# Designing a minibinder against a Pam3 gp18 domain protein

The target is a cyanophage baseplate Pam3 plug gp18 domain-containing protein from Morganellaceae.

Target sequence: MIYKIPVSNEPIQEQLFTVFGMNLRLTLYYNQLSKGWQFDLFDANNNRMITQMQGLAVNAPSLIEKNLPFIFLLSDKSRFGINAIAQNELGERLLLYIVDKGVWHETIWQTA

Starting binder: SLTVSVDVTVIDPNGNEHYASGTVKLGDKPQEIYKKDGVEVYLLEDKDGIVTMEPRPEPDSDVDIDNYPFFVNVKR

Co-folded model of the target and the binder:
Amino acid sequence: MIYKIPVSNEPIQEQLFTVFGMNLRLTLYYNQLSKGWQFDLFDANNNRMITQMQGLAVNAPSLIEKNLPFIFLLSDKSRFGINAIAQNELGERLLLYIVDKGVWHETIWQTA
Amino acid sequence: SLTVSVDVTVIDPNGNEHYASGTVKLGDKPQEIYKKDGVEVYLLEDKDGIVTMEPRPEPDSDVDIDNYPFFVNVKR
């Protein structure tokens, strides 16, 4: 399954959602020093922080090393290639997805 | 108590998106922020000030809440 998280370009935002039976809180924030977006992911069911200050990169999965049924993927809607991530591009040119980890692994194996 | 602005996006089993928005004052009791098509969504604040959501099926609903994606953007 692939779902689009309805993010905006607000420099700090919280997204609460339920996927794969997990109740999650995603905190997204723009780091002015690193010039990029970072996130914290909290598991509300187990009252546990899954990760903190994790960076987002265009066309690279986040959370692949975690024991989770999904990854996050930041996709470039414009397809213009590699650009620096700017604050105002999240939710506009750059779209954030939750991707089933099995779907992601099948895609990589199929195309490699 | 905490007052937050919320934007709710629900994707129904047919792939249609449903939206709601508003301002909610949080406290010890869960606050309903969305109710449509067999689904209710509540927001709550715990003792540490952490805001979470709780989706619930309406009574007599056959909605599979675990496979019904909800996204709640919370703005402070």

However plausible they look, all structures and binding effects here are computed predictions, not measurements.

## Round 1

Problem: Would the binder variant K25T/P69V be preferred over the starting design for engaging the target?

Solution: Yes, it is predicted to bind far better, and it becomes the incumbent, the design that later changes build on. Binder position 25 makes no steady target contact either way, and V69 rests against target Y3 as proline did. Valine may suit the binder's sixth strand better, since proline lacks a backbone NH and disfavors regular strands. Neither change is tested alone, however, and the contacts do not explain the gain: binder T52 leaves target A44, and binder N73 loses its hydrogen bond to target E14.

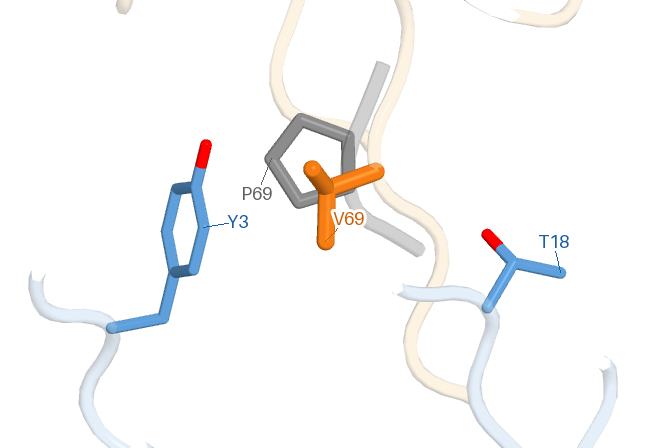
P69V beside target Y3 and T18, with the old side chain gray, the new one orange and target residues blue. Here and below, any dashes link polar atoms that lie close in one sampled model; the text goes by what most predictions agree on, which may be fewer bonds.

## Round 2

Problem: How does V72K/N73Q change affinity for the target?

Solution: It is predicted to lower it sharply. In the incumbent, V72 pairs its backbone with that of target L16, and N73 lies against target Q15. The variant has no reliable modelled placement. Longer polar side chains may unsettle this strand pairing, though either change could be responsible.

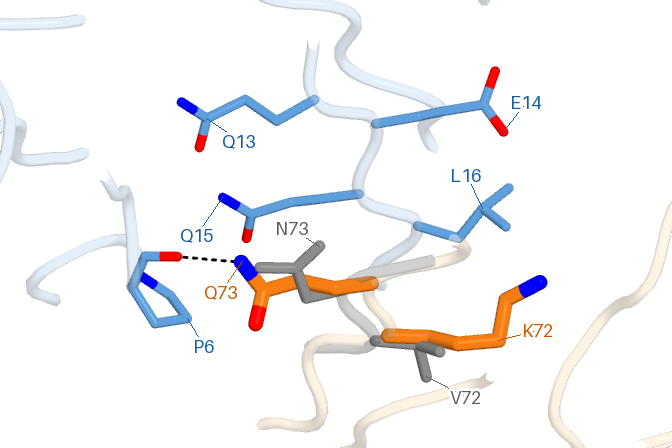
V72K/N73Q near target P6 and Q13 through L16.

## Round 3

Problem: With K47L/N73R, would the binder hold the target more firmly?

Solution: No, far less firmly in the prediction, which yields no convincing complex. Binder K47 sits in a loop without steady target contact, whereas N73 touches target Q15. That makes the long, charged arginine the likelier culprit.

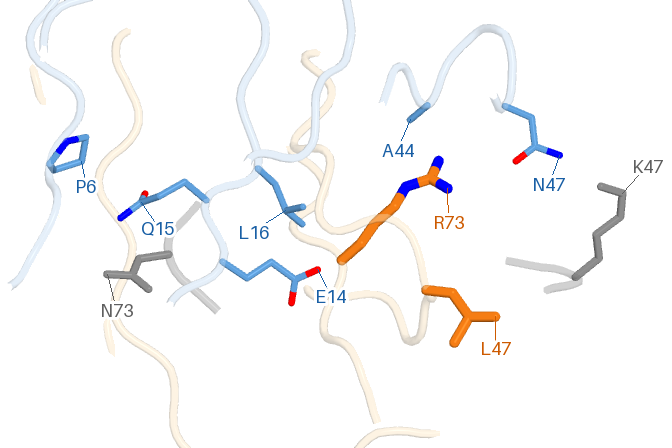
K47L/N73R overlaid on the incumbent's pose, near target E14, Q15, L16, A44 and N47.

## Round 4

Problem: If I50L/V72F were built, would it beat the incumbent at binding?

Solution: Probably not; it is expected to fall far short. On the binder's fifth strand, L50 settles against target R25, which isoleucine only grazed. Binder F72 keeps the backbone bond to target L16 and adds packing there. Meanwhile, binder M53 loses its backbone hydrogen bond to target N23, and binder F71 parts from target I98. The added contacts may come at the cost of the overall fit.

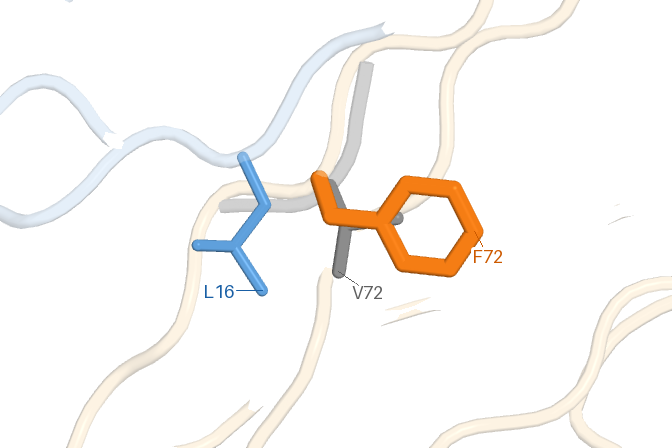
V72F beside target L16.

## Round 5

Problem: Imagine a binder that differs from the incumbent only by M53L/V72N. How would its affinity compare?

Solution: Predicted affinity is much lower, and the binding mode becomes uncertain. The incumbent's M53, on the fifth strand, spreads across target L16, F17 and T18. Leucine has less reach, and asparagine is a poorer strand former than valine, so both changes could contribute.

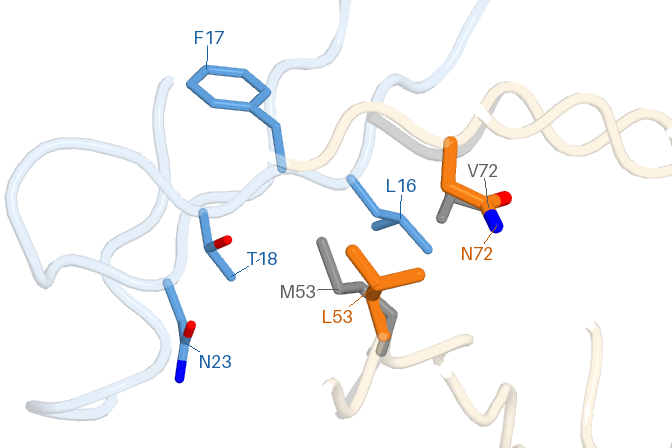
M53L/V72N near target L16, F17, T18 and N23.

## Round 6

Problem: Can F70W out-bind the incumbent?

Solution: No, its computed binding falls short. Binder F70, on the sixth strand, leans on target T18 and hydrogen-bonds through its backbone to both the backbone and side chain of that threonine. W70 keeps the packing and backbone pairing but loses the bond to the side chain, while binder F71 loses target I98. The larger ring may nudge the strand out of place.

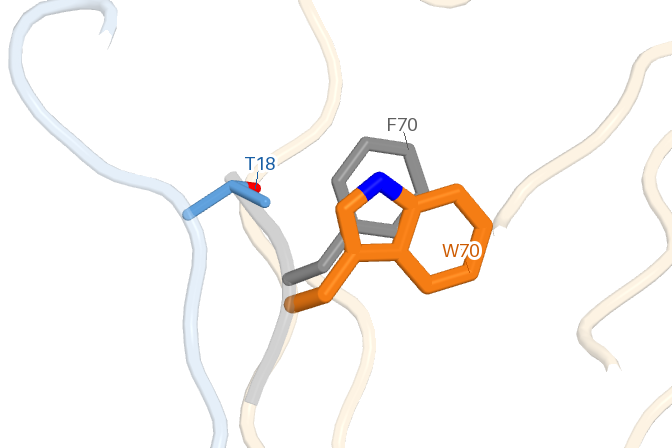
F70W beside target T18.

## Round 7

Problem: Would M53P/V74W be favored over the incumbent for engaging the target?

Solution: No, the incumbent is predicted to bind far better. Of methionine's target contacts, binder P53 keeps only L16. Binder W74 covers target E14, Q15 and L16 but gives up valine's backbone bond to E14, and the salt bridge from binder R76 to E14 also goes. Proline may distort its strand, and tryptophan's broader packing apparently cannot offset the losses.

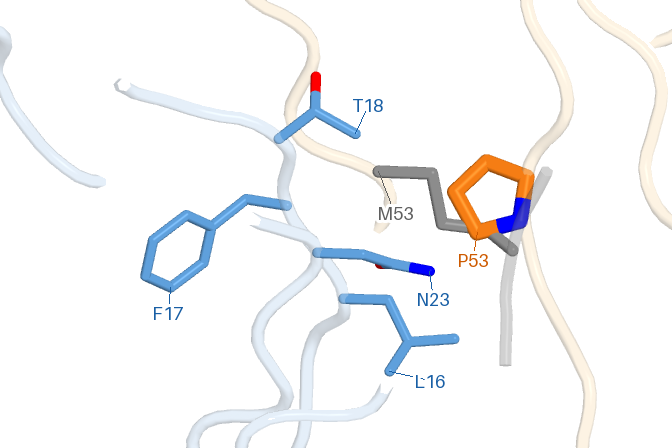
M53P near target L16, F17, T18 and N23.

## Round 8

Problem: What does V69N/F71I do to affinity?

Solution: It greatly lowers predicted affinity, leaving no dependable bound arrangement. The incumbent's F71 nestles among target Y3, I5, P6, F17 and I98, while its V69 also touches Y3. A smaller side chain at 71 and a polar one at 69 probably cover this hydrophobic patch poorly.

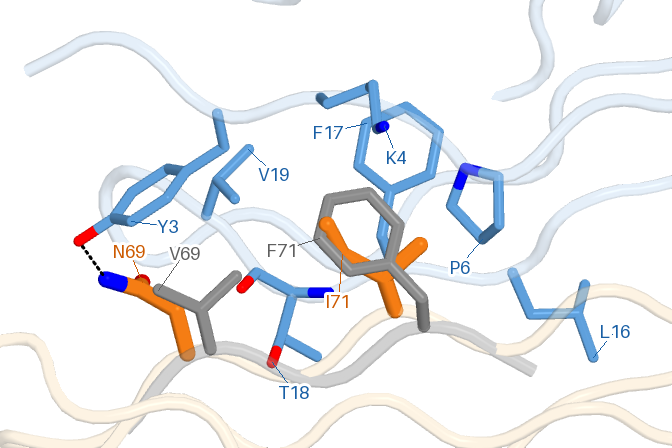
V69N/F71I near target Y3, P6, L16, F17 and T18.

## Round 9

Problem: Would V51W/V72Q give the binder a firmer hold?

Solution: No, the modelled hold is far weaker, with no trustworthy placement. Binder V51, on the fifth strand, only brushes target E14, L16 and R25, yet may lack room for tryptophan. Glutamine at 72 could also weaken the strand that pairs with target L16.

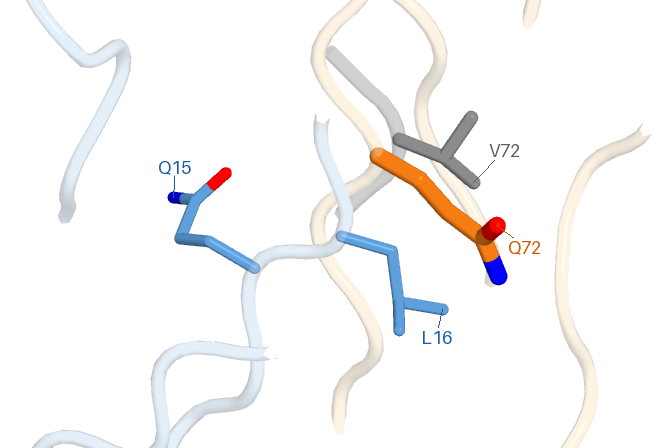
V72Q beside target Q15 and L16.

## Round 10

Problem: Assuming L43V/F71W were made, would it bind better than the incumbent?

Solution: Probably not; it is predicted to fall far behind, without a well-defined complex. Binder L43, on the fourth strand, hardly reaches target L16, so suspicion falls on position 71. Tryptophan may be too large for the site that phenylalanine fills around target Y3 and F17.

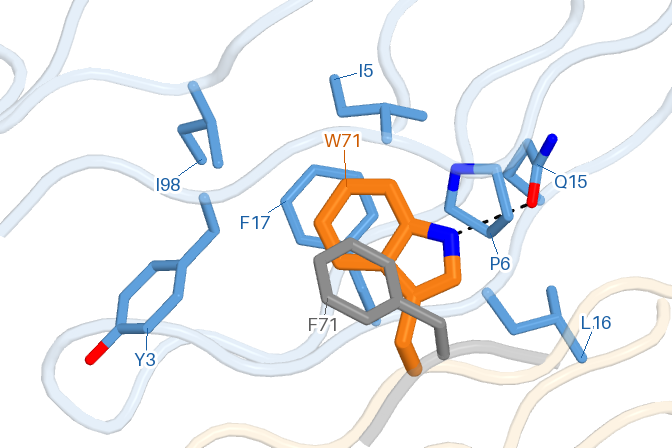
F71W among target Y3, I5, P6, F17 and I98.

## Round 11

Problem: Suppose only V51Q/V74N separates a variant from the incumbent. How do their affinities compare?

Solution: The variant's predicted affinity is lower. Binder position 51 stays in marginal contact. Binder N74 keeps the backbone pairing with target E14, and both it and binder N73 gain hydrogen bonds to that residue. However, valine's packing against target L16 disappears, as does binder R76's salt bridge. The new hydrogen bonds, which must compete with water, may be a poor exchange.

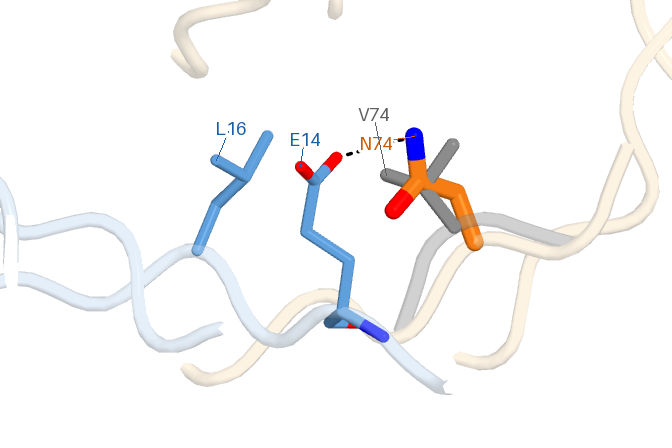
V74N beside target E14 and L16.

## Round 12

Problem: Can P59E bind more tightly than the incumbent?

Solution: No, the prediction is roughly a tie, so P59 stays. Neither proline nor glutamate makes lasting target contact from this binder loop, which probably explains why the added charge matters little.

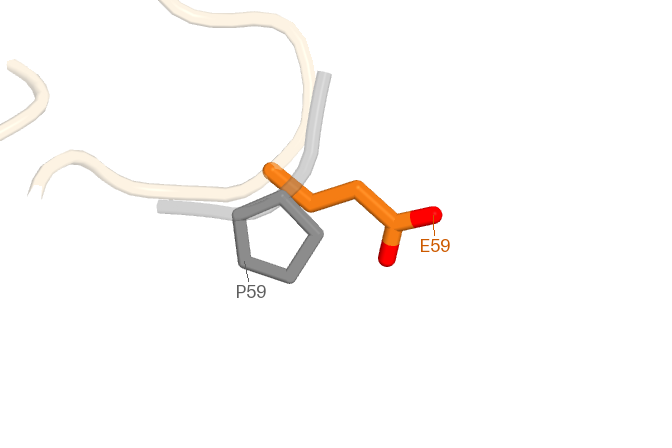
P59E, with no target residue close enough to draw.

## Round 13

Problem: Would V69N/F71V be preferred to the incumbent as a partner for the target?

Solution: No, its computed binding is far worse, and its position on the target is unresolved. Valine offers the patch around target Y3 and F17 even less surface than the isoleucine of round 8. Both variants also carry V69N, so the loss cannot be assigned to position 71 alone.

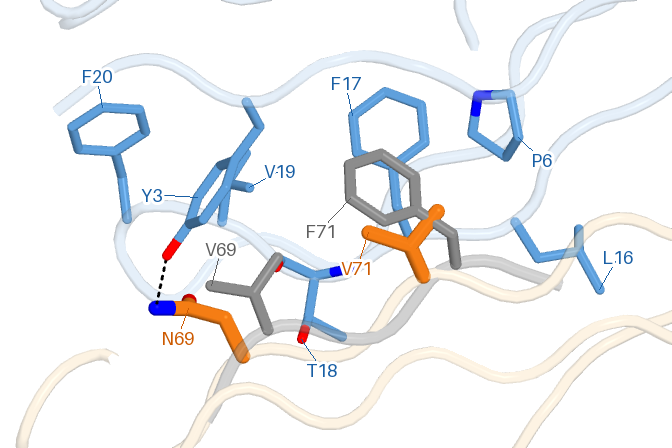
V69N/F71V near target Y3, P6 and L16 through F20.

## Round 14

Problem: How does M53L/F71Y affect affinity?

Solution: Expected affinity drops steeply, and no credible binding mode emerges. Tyrosine keeps the ring of binder F71 but adds a hydroxyl, which may be costly to bury among hydrophobic target residues. M53L also alters a side chain touching target L16, F17 and T18, and remains a suspect, as in round 5.

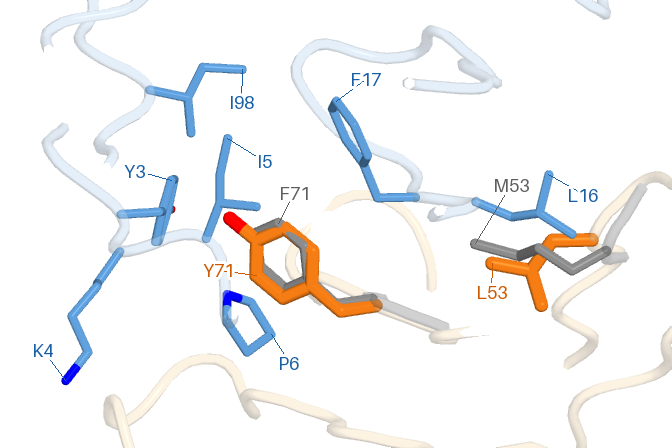
M53L/F71Y near target Y3, I5, P6, L16, F17 and I98.

## Round 15

Problem: Carrying E45L, would the binder grip the target more firmly?

Solution: Yes, the predicted grip is firmer, and E45L joins the incumbent. Position 45, on the binder's fourth strand, has no steady target contact before or after. Yet binder V51 and V72 now press against target L16, although binder M53 loses its bond to target N23. The benefit seems indirect: replacing a charge with a hydrophobic side chain may adjust how the binder's sheet sits.

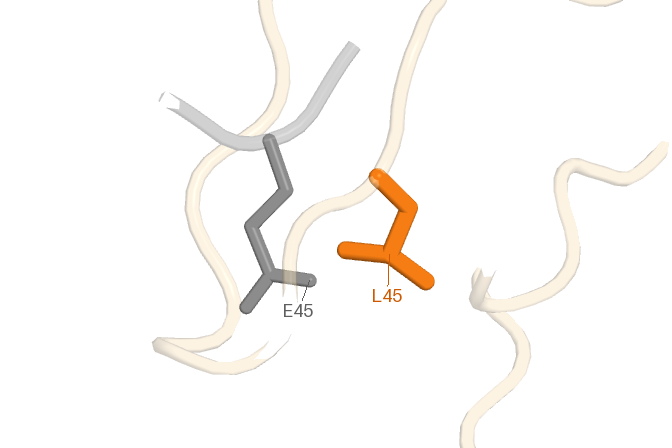
E45L, with no target residue within drawing range.

## Round 16

Problem: If built, would T9W/V72F beat the incumbent at binding?

Solution: Probably not; it is modelled as far worse and cannot be placed with confidence. Binder T9, on the first strand, only skims target P6, while binder V72 both pairs with and packs against target L16. Either large ring could crowd the interface, but V72F also features in the loss of round 4, which hints that it is a liability.

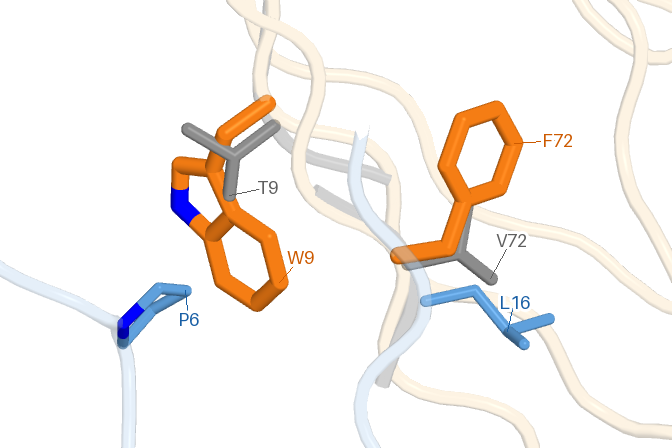
T9W/V72F near target P6 and L16.

## Round 17

Problem: Picture the incumbent with V72T as its only change. How would affinity compare?

Solution: Predicted affinity is about the same, and V72 stays. Threonine preserves both the backbone bond and the packing with target L16. It shares valine's size and beta-branching, unlike the lysine, phenylalanine, asparagine and glutamine tried here, suggesting that shape and strand preference matter more than strict hydrophobicity.

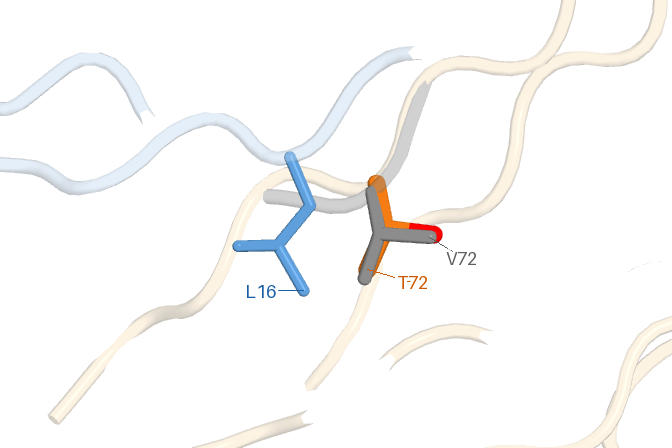
V72T beside target L16.

## Round 18

Problem: Can M53Y/F70L out-bind the incumbent?

Solution: Yes, it is predicted to, and both changes are kept. Binder Y53 retains methionine's packing against target L16 and F17 and adds hydrogen bonds to the backbone and side chain of target T18. Binder L70 loses the backbone bonds that F70 made to T18 and only grazes the target, while binder F71 loses target I98. Tyrosine plausibly takes over the anchoring of T18, its ring covering hydrophobic surface while its hydroxyl meets polar groups, but neither change is tested alone.

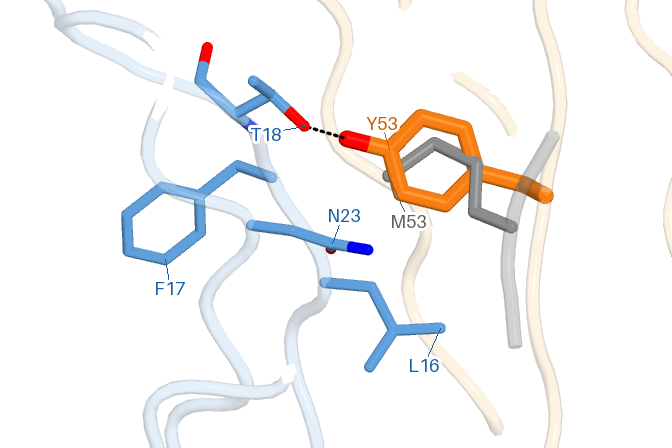
M53Y near target L16, F17, T18 and N23.

## The resulting design

The best design overall carries K25T/E45L/M53Y/P69V/F70L. It is predicted to bind far better than the start, with a confidently modelled interface.

Final binder: SLTVSVDVTVIDPNGNEHYASGTVTLGDKPQEIYKKDGVEVYLLLDKDGIVTYEPRPEPDSDVDIDNYVLFVNVKR

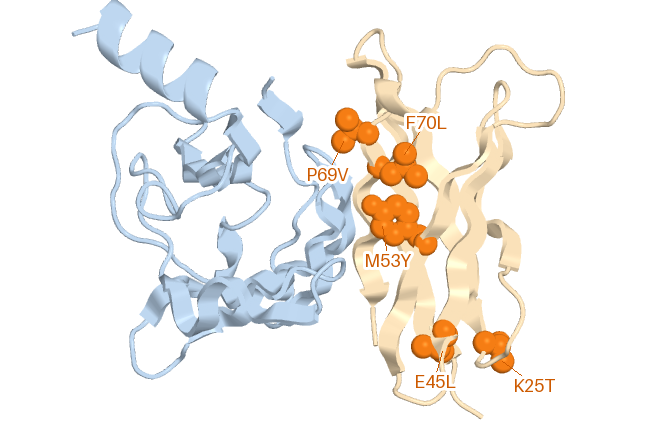
The whole final complex, with the target pale blue, the binder pale orange and side chains that differ from the start as orange spheres.

## What this target wants from a binder

The predictions favor a binder strand that pairs with the target's strand, through backbone bonds from binder V72 to target L16 and from binder V74 to target E14. Small, beta-branched side chains suit it: valine or threonine at 72, and valine at 74. Binder N73 lies against target Q15, and binder R76 supplies a positive charge for target E14.

They also favor hydrophobic cover on the neighboring surface. Binder F71 sits among target Y3, I5, P6 and F17, binder I11 and V69 add to the cover on Y3, and binder V51 meets target L16. At binder position 53, tyrosine combines packing with hydrogen bonds to target T18, at least alongside L70. Leucine at binder position 45 helps without steady contact of its own.

In the binder, the predictions argue against resizing F71 or giving it a hydroxyl, losing the compact branched shape at 72, and lengthening N73. They also disfavor leucine or proline at 53, asparagine at 69 or 74, and tryptophan at 70 or 74. Apart from F70W, these warnings come from paired changes, so the blame on any single residue remains an inference.